Researcher: What surface does this 84-residue minibinder cover on its target, an antibiotic biosynthesis monooxygenase from Actinomycetes?

The target sequence is: MIVIAGYHLVDADARDQYVTAFSKMVARARESDGCVHFAITADSVDPGQVNSLEIWQDAETLAQWRKRARAGRTARPRHSVVRHYTTTDGGQLL

The starting binder is: GFADDLQELLENFTDKAAEKVAKKYGVPKETLEKAIYTFNIHHYYDGDTETEEQEKKVVEKIVEFLQKGEAPTLKDLKKFVESN

The predicted pose of the binder on its target:
């Protein structure tokens, strides 16, 4: 199982446009084989921060998705941190 | 041309369309797919296709790599955007 998580820093007045540019892509990703979870969301604390989270069953389904992962046009973020994790599913907590 | 066909493939990827484009321009399908994968990661993380014109320039740069039988890396695309 692959987790991809991070954040992007953008101008606070452009953050909603930045998030909206990914909405159609996120909807398509959530319907793709092997997508466990996918979210691109405004941060609850920093008005210029956008958070991203992807969870994929395996590298093969992620690679198939990335060929179709076209997003909308966005301004370039000032800063981005995105990391890869390989892990196992610990199961549902709630 | 090649840039237009690549643009269409980026917008509406299918395995059949990628196979047709790879054949048409004499590029290995794997190399074409890697270029598409790299574009999508770059676009998602760097946001460098703010306008249709900027996107077209990046697509044209990718075609230059493909014509040499290569796929650009993320560093290649970042370097191009920072210079243009």
């Amino acid at each position: 199982m692959i987790v991809i998580a991070g954040y992007h820093l953008v101008d606070a007045d452009a953050r909603d446009q930045y998030v909206t540019a990914f909405s159609k892509m996120v909807a398509r990703a959530r319907e793709s084989d092997g997508c466990v979870h996918f979210a691109i969301t405004a941060d609850s604390v920093d008005p210029g921060q956008v958070n991203s989270l992807e969870i994929w069953q395996d590298a093969e389904t992620l690679a198939q998705w990335r060929k179709r992962a076209r997003a909308g046009r966005t301004a370039r973020p000032r800063h981005s941190v995105v990391r890869h994790y390989t892990t196992t599913d610990g199961g549902q907590l709630l | 041309g090649f840039a237009d066909d690549l643009q269409e493939l980026l917008e509406n990827f299918t395995d059949k369309a990628a196979e047709k484009v790879a054949k048409k321009y004499g590029v290995p399908k794997e190399t074409l797919e890697k270029a598409i994968y790299t574009f999508n990661i770059h676009h998602y993380y760097d946001g460098d296709t703010e306008t249709e014109e900027q996107e077209k320039k990046v697509v044209e740069k990718i075609v230059e790599f493909l014509q040499k039988g290569e796929a650009p890396t993320l560093k290649d695309l970042k370097k191009f955007v920072e210079s243009n």

Modeller: It covers the end of a helix and the following loop, a positively charged stretch from Arg66 to Arg76, plus a largely hydrophobic patch that includes Phe22, Met25 and Val82. All structures and effects on binding here are computed rather than measured.

Researcher: What do Glu52Ser and Glu55His do together in the binder's fourth helix?

Modeller: They are predicted to weaken binding. In the parent, meaning the best design so far, Glu52 rests against target Arg73, and Glu55 forms salt bridges with Arg70 and Arg73. The variant cannot be placed reliably, so lost charge pairing is only a plausible explanation.

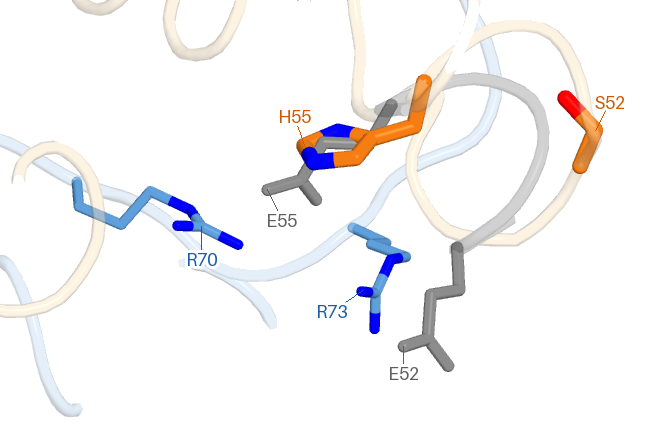
Glu55His and Glu52Ser on the parent's pose near target Arg70 and Arg73, with old side chains gray, new ones orange and target residues blue. Dashes in these pictures mark polar contacts in a single prediction; the text goes by what most predictions agree on, which may be fewer bonds.

Researcher: And Asp46Glu in the third helix, with Glu82Ala in the fifth?

Modeller: The pair is predicted to be tolerated, and the parent stays. Either acid at 46 only grazes target Arg76 and Pro77. Arg76 loses its salt bridge to binder Glu82 and its backbone hydrogen bond to Gly47, which suggests neither is essential.

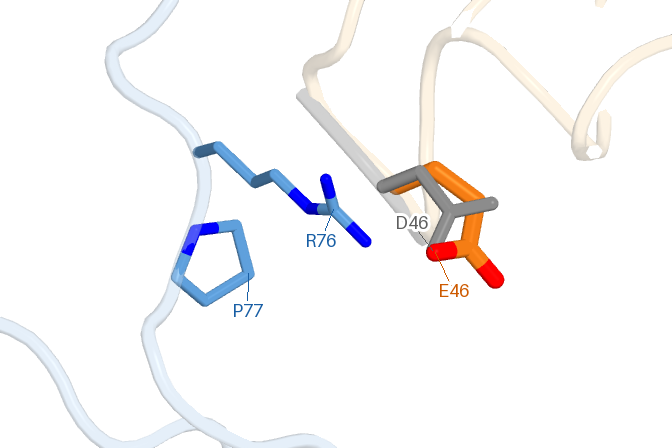
Asp46Glu beside target Arg76 and Pro77.

Researcher: What about Asn40Asp, Thr49Glu and Glu55Asp?

Modeller: Predicted binding is much weaker, with no dependable pose. The parent's Asn40, in the third helix, hydrogen-bonds to the backbone of target Arg66 and Lys67 and lies against Ala69. Aspartate lacks the amide's hydrogen-bond donor, a possible cause. However, the variant also shortens the salt-bridging Glu55 and charges loop position 49, near target Arg73 and Thr74.

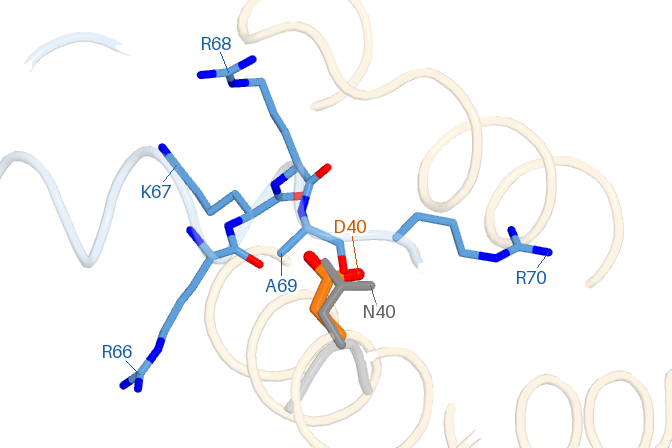
Asn40Asp on the parent's pose, with target Arg66 through Arg70.

Researcher: Suppose the mutations are Asn40Trp and Thr49Lys.

Modeller: They are predicted to destabilize the complex severely. The variant's placement is uncertain, but tryptophan may be too bulky where asparagine meets the target backbone, and lysine would bring positive charge near target Arg73. Either could contribute.

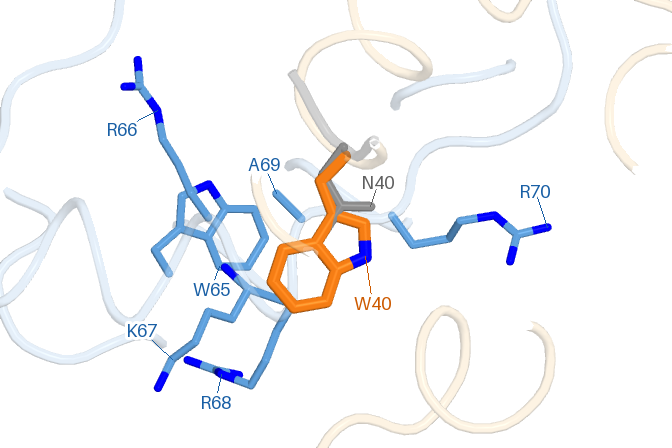
Asn40Trp on the parent's pose, with target Trp65 through Arg70.

Researcher: How do Asp46Val and Asp48Gly fare?

Modeller: The modelled interaction gets stronger, and this variant becomes the parent. Val46 only brushes target Arg76, while Gly48 lightly meets Thr74 and Arg76, where Asp48 had no lasting contact. Binder Thr49 gains a backbone hydrogen bond to Thr74, although Gly47 loses its bond to Arg76 and Tyr44 its contact with target Met25. Glycine's flexibility may let the loop settle differently.

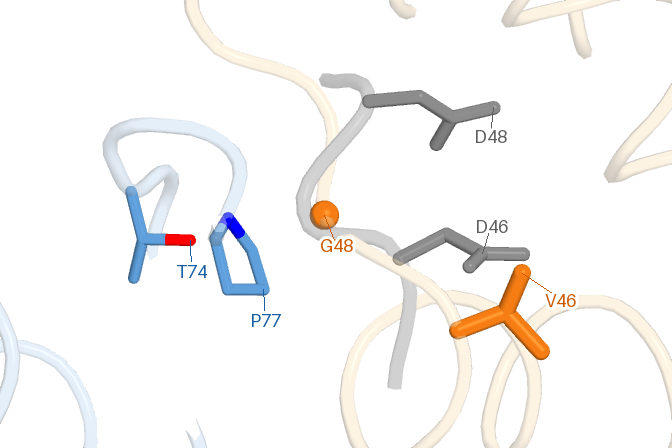
Asp46Val and Asp48Gly near target Thr74 and Pro77.

Researcher: What does Thr49Ile do alone in that loop?

Modeller: It is predicted to strengthen binding greatly and is carried forward. Isoleucine itself hardly reaches target Arg73 and Thr74, and the backbone bond to Thr74 shifts from binder position 49 to Gly48. Binder His43 and Tyr44 gain packing against Arg70 and Met25 respectively, while Glu52 loses its packing on Arg73. The branched, nonpolar side chain may reshape the loop, but its own contacts do not explain so large a gain.

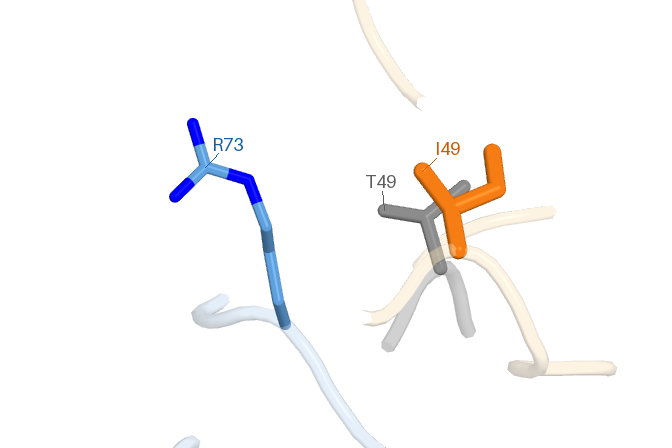
Thr49Ile beside target Arg73.

Researcher: And Glu55Asp by itself?

Modeller: It is predicted to be damaging. Aspartate keeps both salt bridges to target Arg70 and Arg73 and also presses against Arg73. Binder Glu11 and Phe39 gain contacts with Arg70, but His43 stops packing against both arginines. The shorter acid may hold them in a less favorable arrangement, so charge alone seems insufficient.

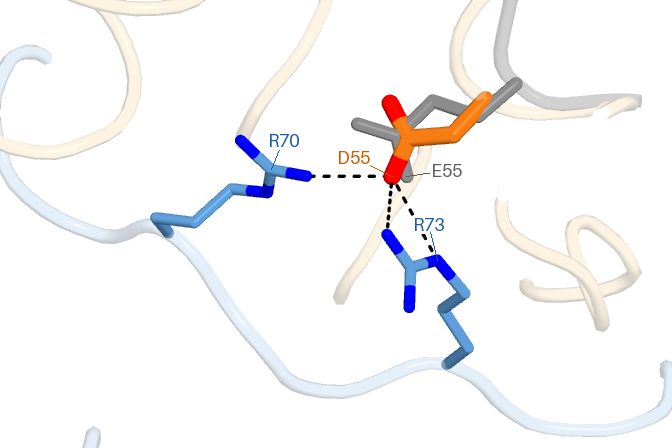
Glu55Asp with target Arg70 and Arg73.

Researcher: What happens with Tyr37Lys and His43Met, both in the third helix?

Modeller: Predicted binding is stronger, and both join the parent. Tyr37 lay against target Ala63 and Arg66 and hydrogen-bonded to Arg66, whereas Lys37 lies along Arg66 and Lys67. Met43 keeps histidine's packing on target Ala71 and Arg73, without the Arg70 contact or the bond to the Ala71 backbone. Flexible chains may fit here better than rings, though neither mutation can be credited separately.

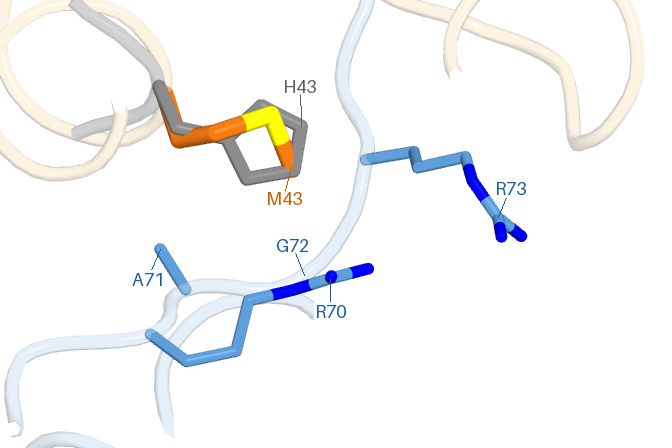
His43Met with target Arg70 through Arg73.

Researcher: How about Asn40Asp with Glu52Arg?

Modeller: The modelled interaction gets far weaker, and no reliable pose emerges. The amide that bonds to the backbone of target Arg66 and Lys67 is gone again. Position 52, which skimmed target Arg73, now carries a charge that could repel it.

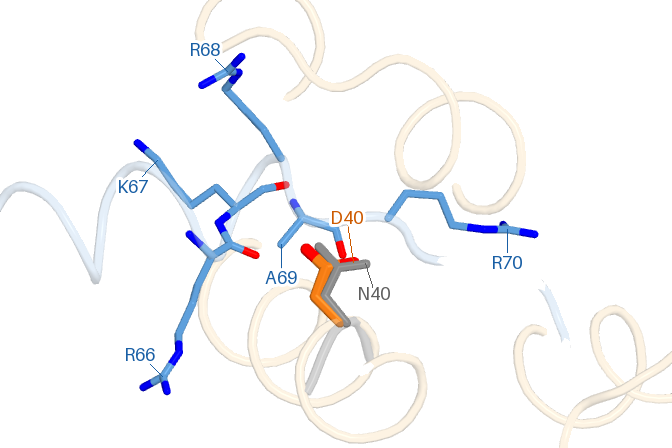
Asn40Asp overlaid on the parent's pose beside target Arg66 through Arg70.

Researcher: What of Asp15Trp, Glu55Tyr and Glu82Gln?

Modeller: Together they are predicted to weaken binding sharply. Trp15, in the second helix, and Tyr55 still touch target Lys67 and Arg73 respectively, and Gln82 grazes Arg76, but the salt bridges of all three acids disappear. New contacts from binder Glu11 and Glu50 apparently cannot compensate. Aromatic packing seems a poor substitute for charge pairing on this basic surface.

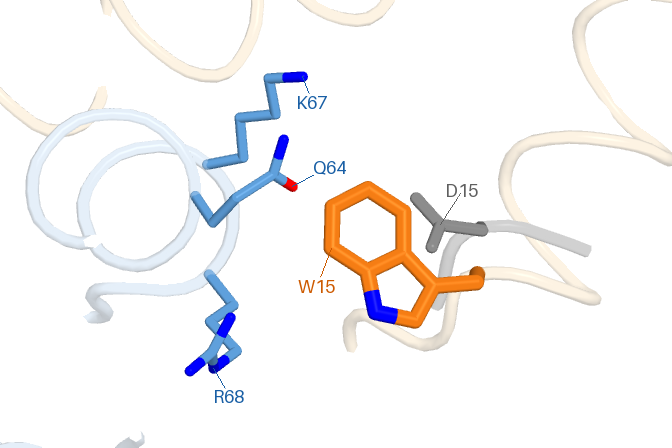
Asp15Trp near target Gln64, Lys67 and Arg68.

Researcher: And Phe13Gly, Thr51Asp and Lys75Glu?

Modeller: That variant is predicted to destabilize the complex. Phe13 reaches from a loop to cover target Lys67 and Arg68, while glycine scarcely meets Arg68, and binder Asn40 loses its bond to Lys67. Position 51 stays marginal beside target Arg73, and 75 has no steady contact either way, so the missing ring is the likeliest cause.

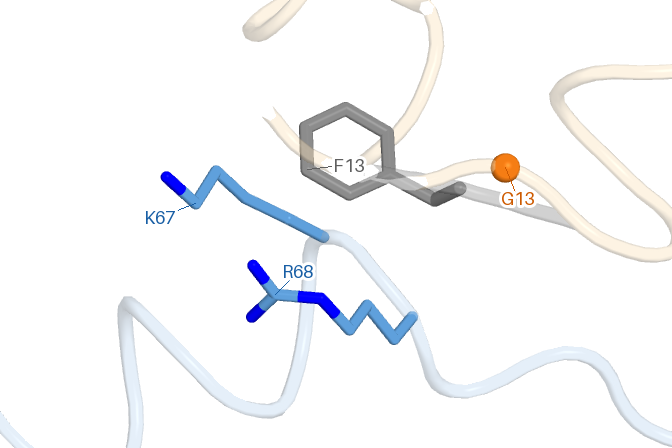
Phe13Gly beside target Lys67 and Arg68.

Researcher: Does Leu10Ile in the first helix matter?

Modeller: Predicted binding is about the same, so leucine stays. Both isomers only skim target Arg70, which probably leaves their shape little to influence.

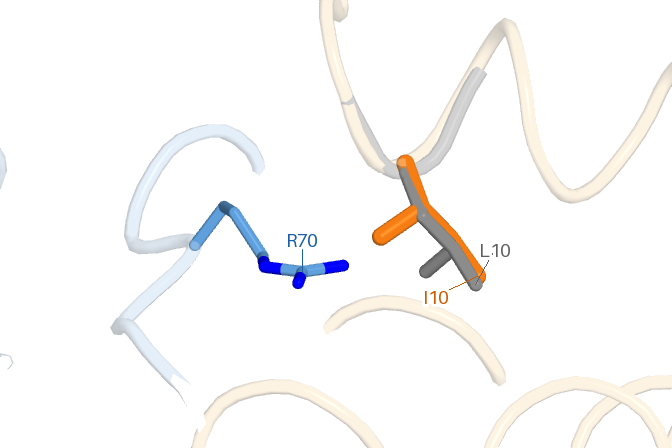
Leu10Ile near target Arg70.

Researcher: What about Lys37Met with Glu52Pro?

Modeller: They are predicted to be tolerated but are not carried forward. Met37 adds target Ala63 to the contacts with Arg66 and Lys67, and Pro52 sits more firmly against Arg73 than glutamate did. The extra packing brings no evident benefit.

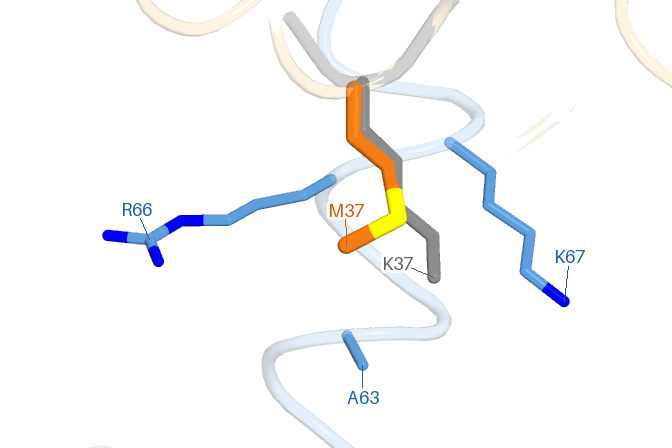
Lys37Met with target Ala63, Arg66 and Lys67.

Researcher: How do Lys37Ile, Ile41Met and Tyr44Gln fare along the third helix?

Modeller: The combination is predicted to be advantageous and becomes the parent. Ile37 still lies against target Arg66 and Lys67, and Met41 against Arg66. Gln44 keeps tyrosine's contacts with target Phe22 and Met25 and its hydrogen bond to Glu54, but no longer packs against Phe38, Ile40 or Glu54. A slimmer residue may suit that patch. Removing the charge at 37 could help too, although the Met37 variant showed no gain, and the contributions cannot be separated.

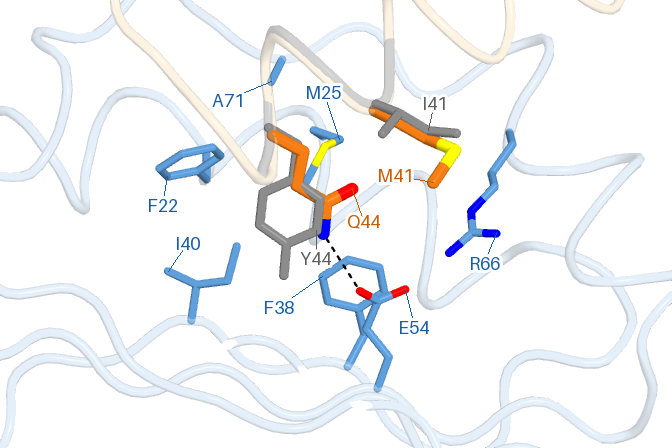
Tyr44Gln and Ile41Met among target Phe22, Met25, Phe38, Ile40, Glu54, Arg66 and Ala71.

Researcher: And Glu33Asp, earlier in that helix?

Modeller: The modelled interaction is essentially unchanged, and Glu33 stays. Either acid rests against target Lys67 and forms a salt bridge with it, though the variant also brings binder Lys29 near that like charge. Length seems to matter less here than at 55.

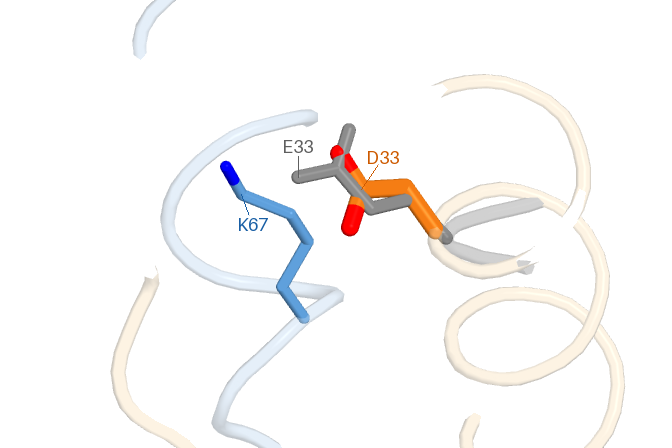
Glu33Asp beside target Lys67.

Researcher: What do Gln7Glu, Asn40Ile and Glu52Lys do?

Modeller: They are predicted to be very damaging, leaving no trustworthy pose. In the parent, Gln7 and Glu52 only brush target Arg70 and Arg73 respectively, while Asn40 makes backbone hydrogen bonds that an isoleucine side chain cannot. Every variant replacing Asn40 fares much worse, which implicates it, though it never changes alone.

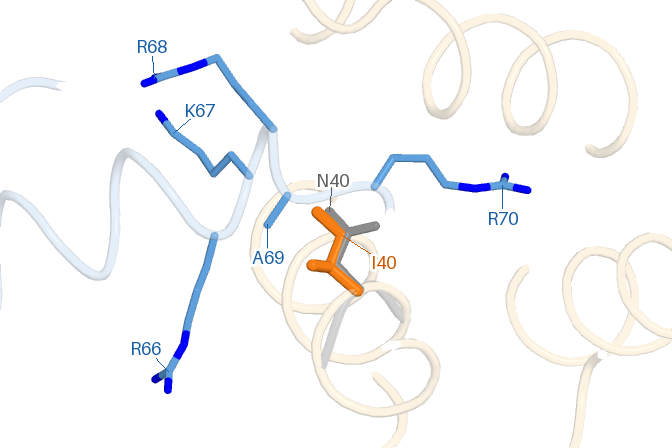
Asn40Ile on the parent's pose, with target Arg66 through Arg70.

Researcher: What about Met43Gln?

Modeller: Predicted binding holds about level, so methionine stays. Glutamine keeps the contact with target Ala71 and trades packing on Arg73 for a hydrogen bond to the Ala71 backbone, apparently an even exchange.

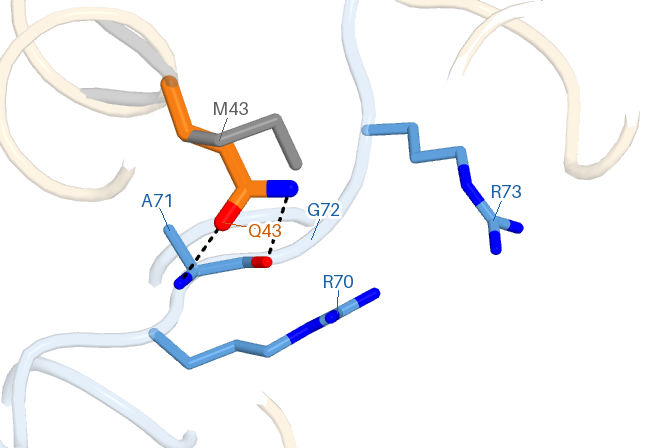
Met43Gln with target Arg70 through Arg73.

Researcher: Which design ranks highest overall?

Modeller: The one carrying Tyr37Ile, Ile41Met, His43Met, Tyr44Gln, Asp46Val, Asp48Gly and Thr49Ile. Its predicted binding is far stronger than the starting binder's, and its interface is modelled with confidence.

Its sequence is: GFADDLQELLENFTDKAAEKVAKKYGVPKETLEKAIITFNMHMQYVGGIETEEQEKKVVEKIVEFLQKGEAPTLKDLKKFVESN

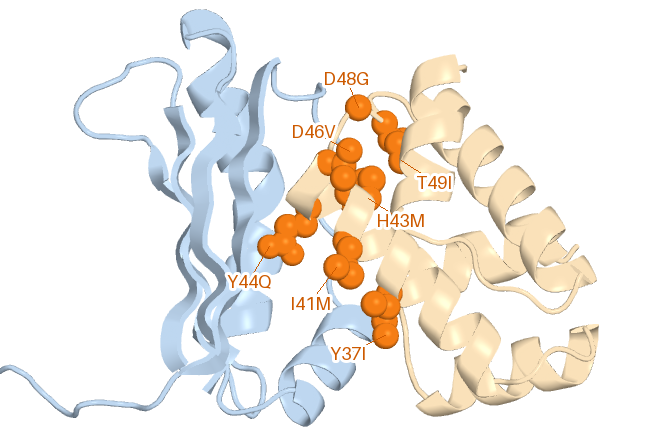
The whole final complex, with the target pale blue, the binder pale orange and side chains that differ from the start as orange spheres.

Researcher: So what does this target want from a binder?

Modeller: The predictions favor a third helix with asparagine at 40, bonding to the backbone of target Arg66 and Lys67. Around it, they favor nonaromatic side chains at 37, 41 and 43 that lie along the target's arginines and lysine, with binder Phe13 and Ile36 also covering Lys67. Binder Gln44 and Tyr45 combine packing on the hydrophobic patch with hydrogen bonds to target Glu54. Just beyond, the favored set is valine at 46, glycine at 48 and especially isoleucine at 49, with the loop's backbone bonding to target Thr74.

Acids complement the basic surface: glutamate specifically at 55 for target Arg70 and Arg73, and Asp15 plus either acid at 33 for Lys67. The salt bridge from binder Glu82 appears dispensable. The predictions argue against shortening Glu55 and, on the evidence of combined mutations, against replacing Asn40, removing the Phe13 ring, neutralizing several interface acids at once or placing positive charge near target Arg73.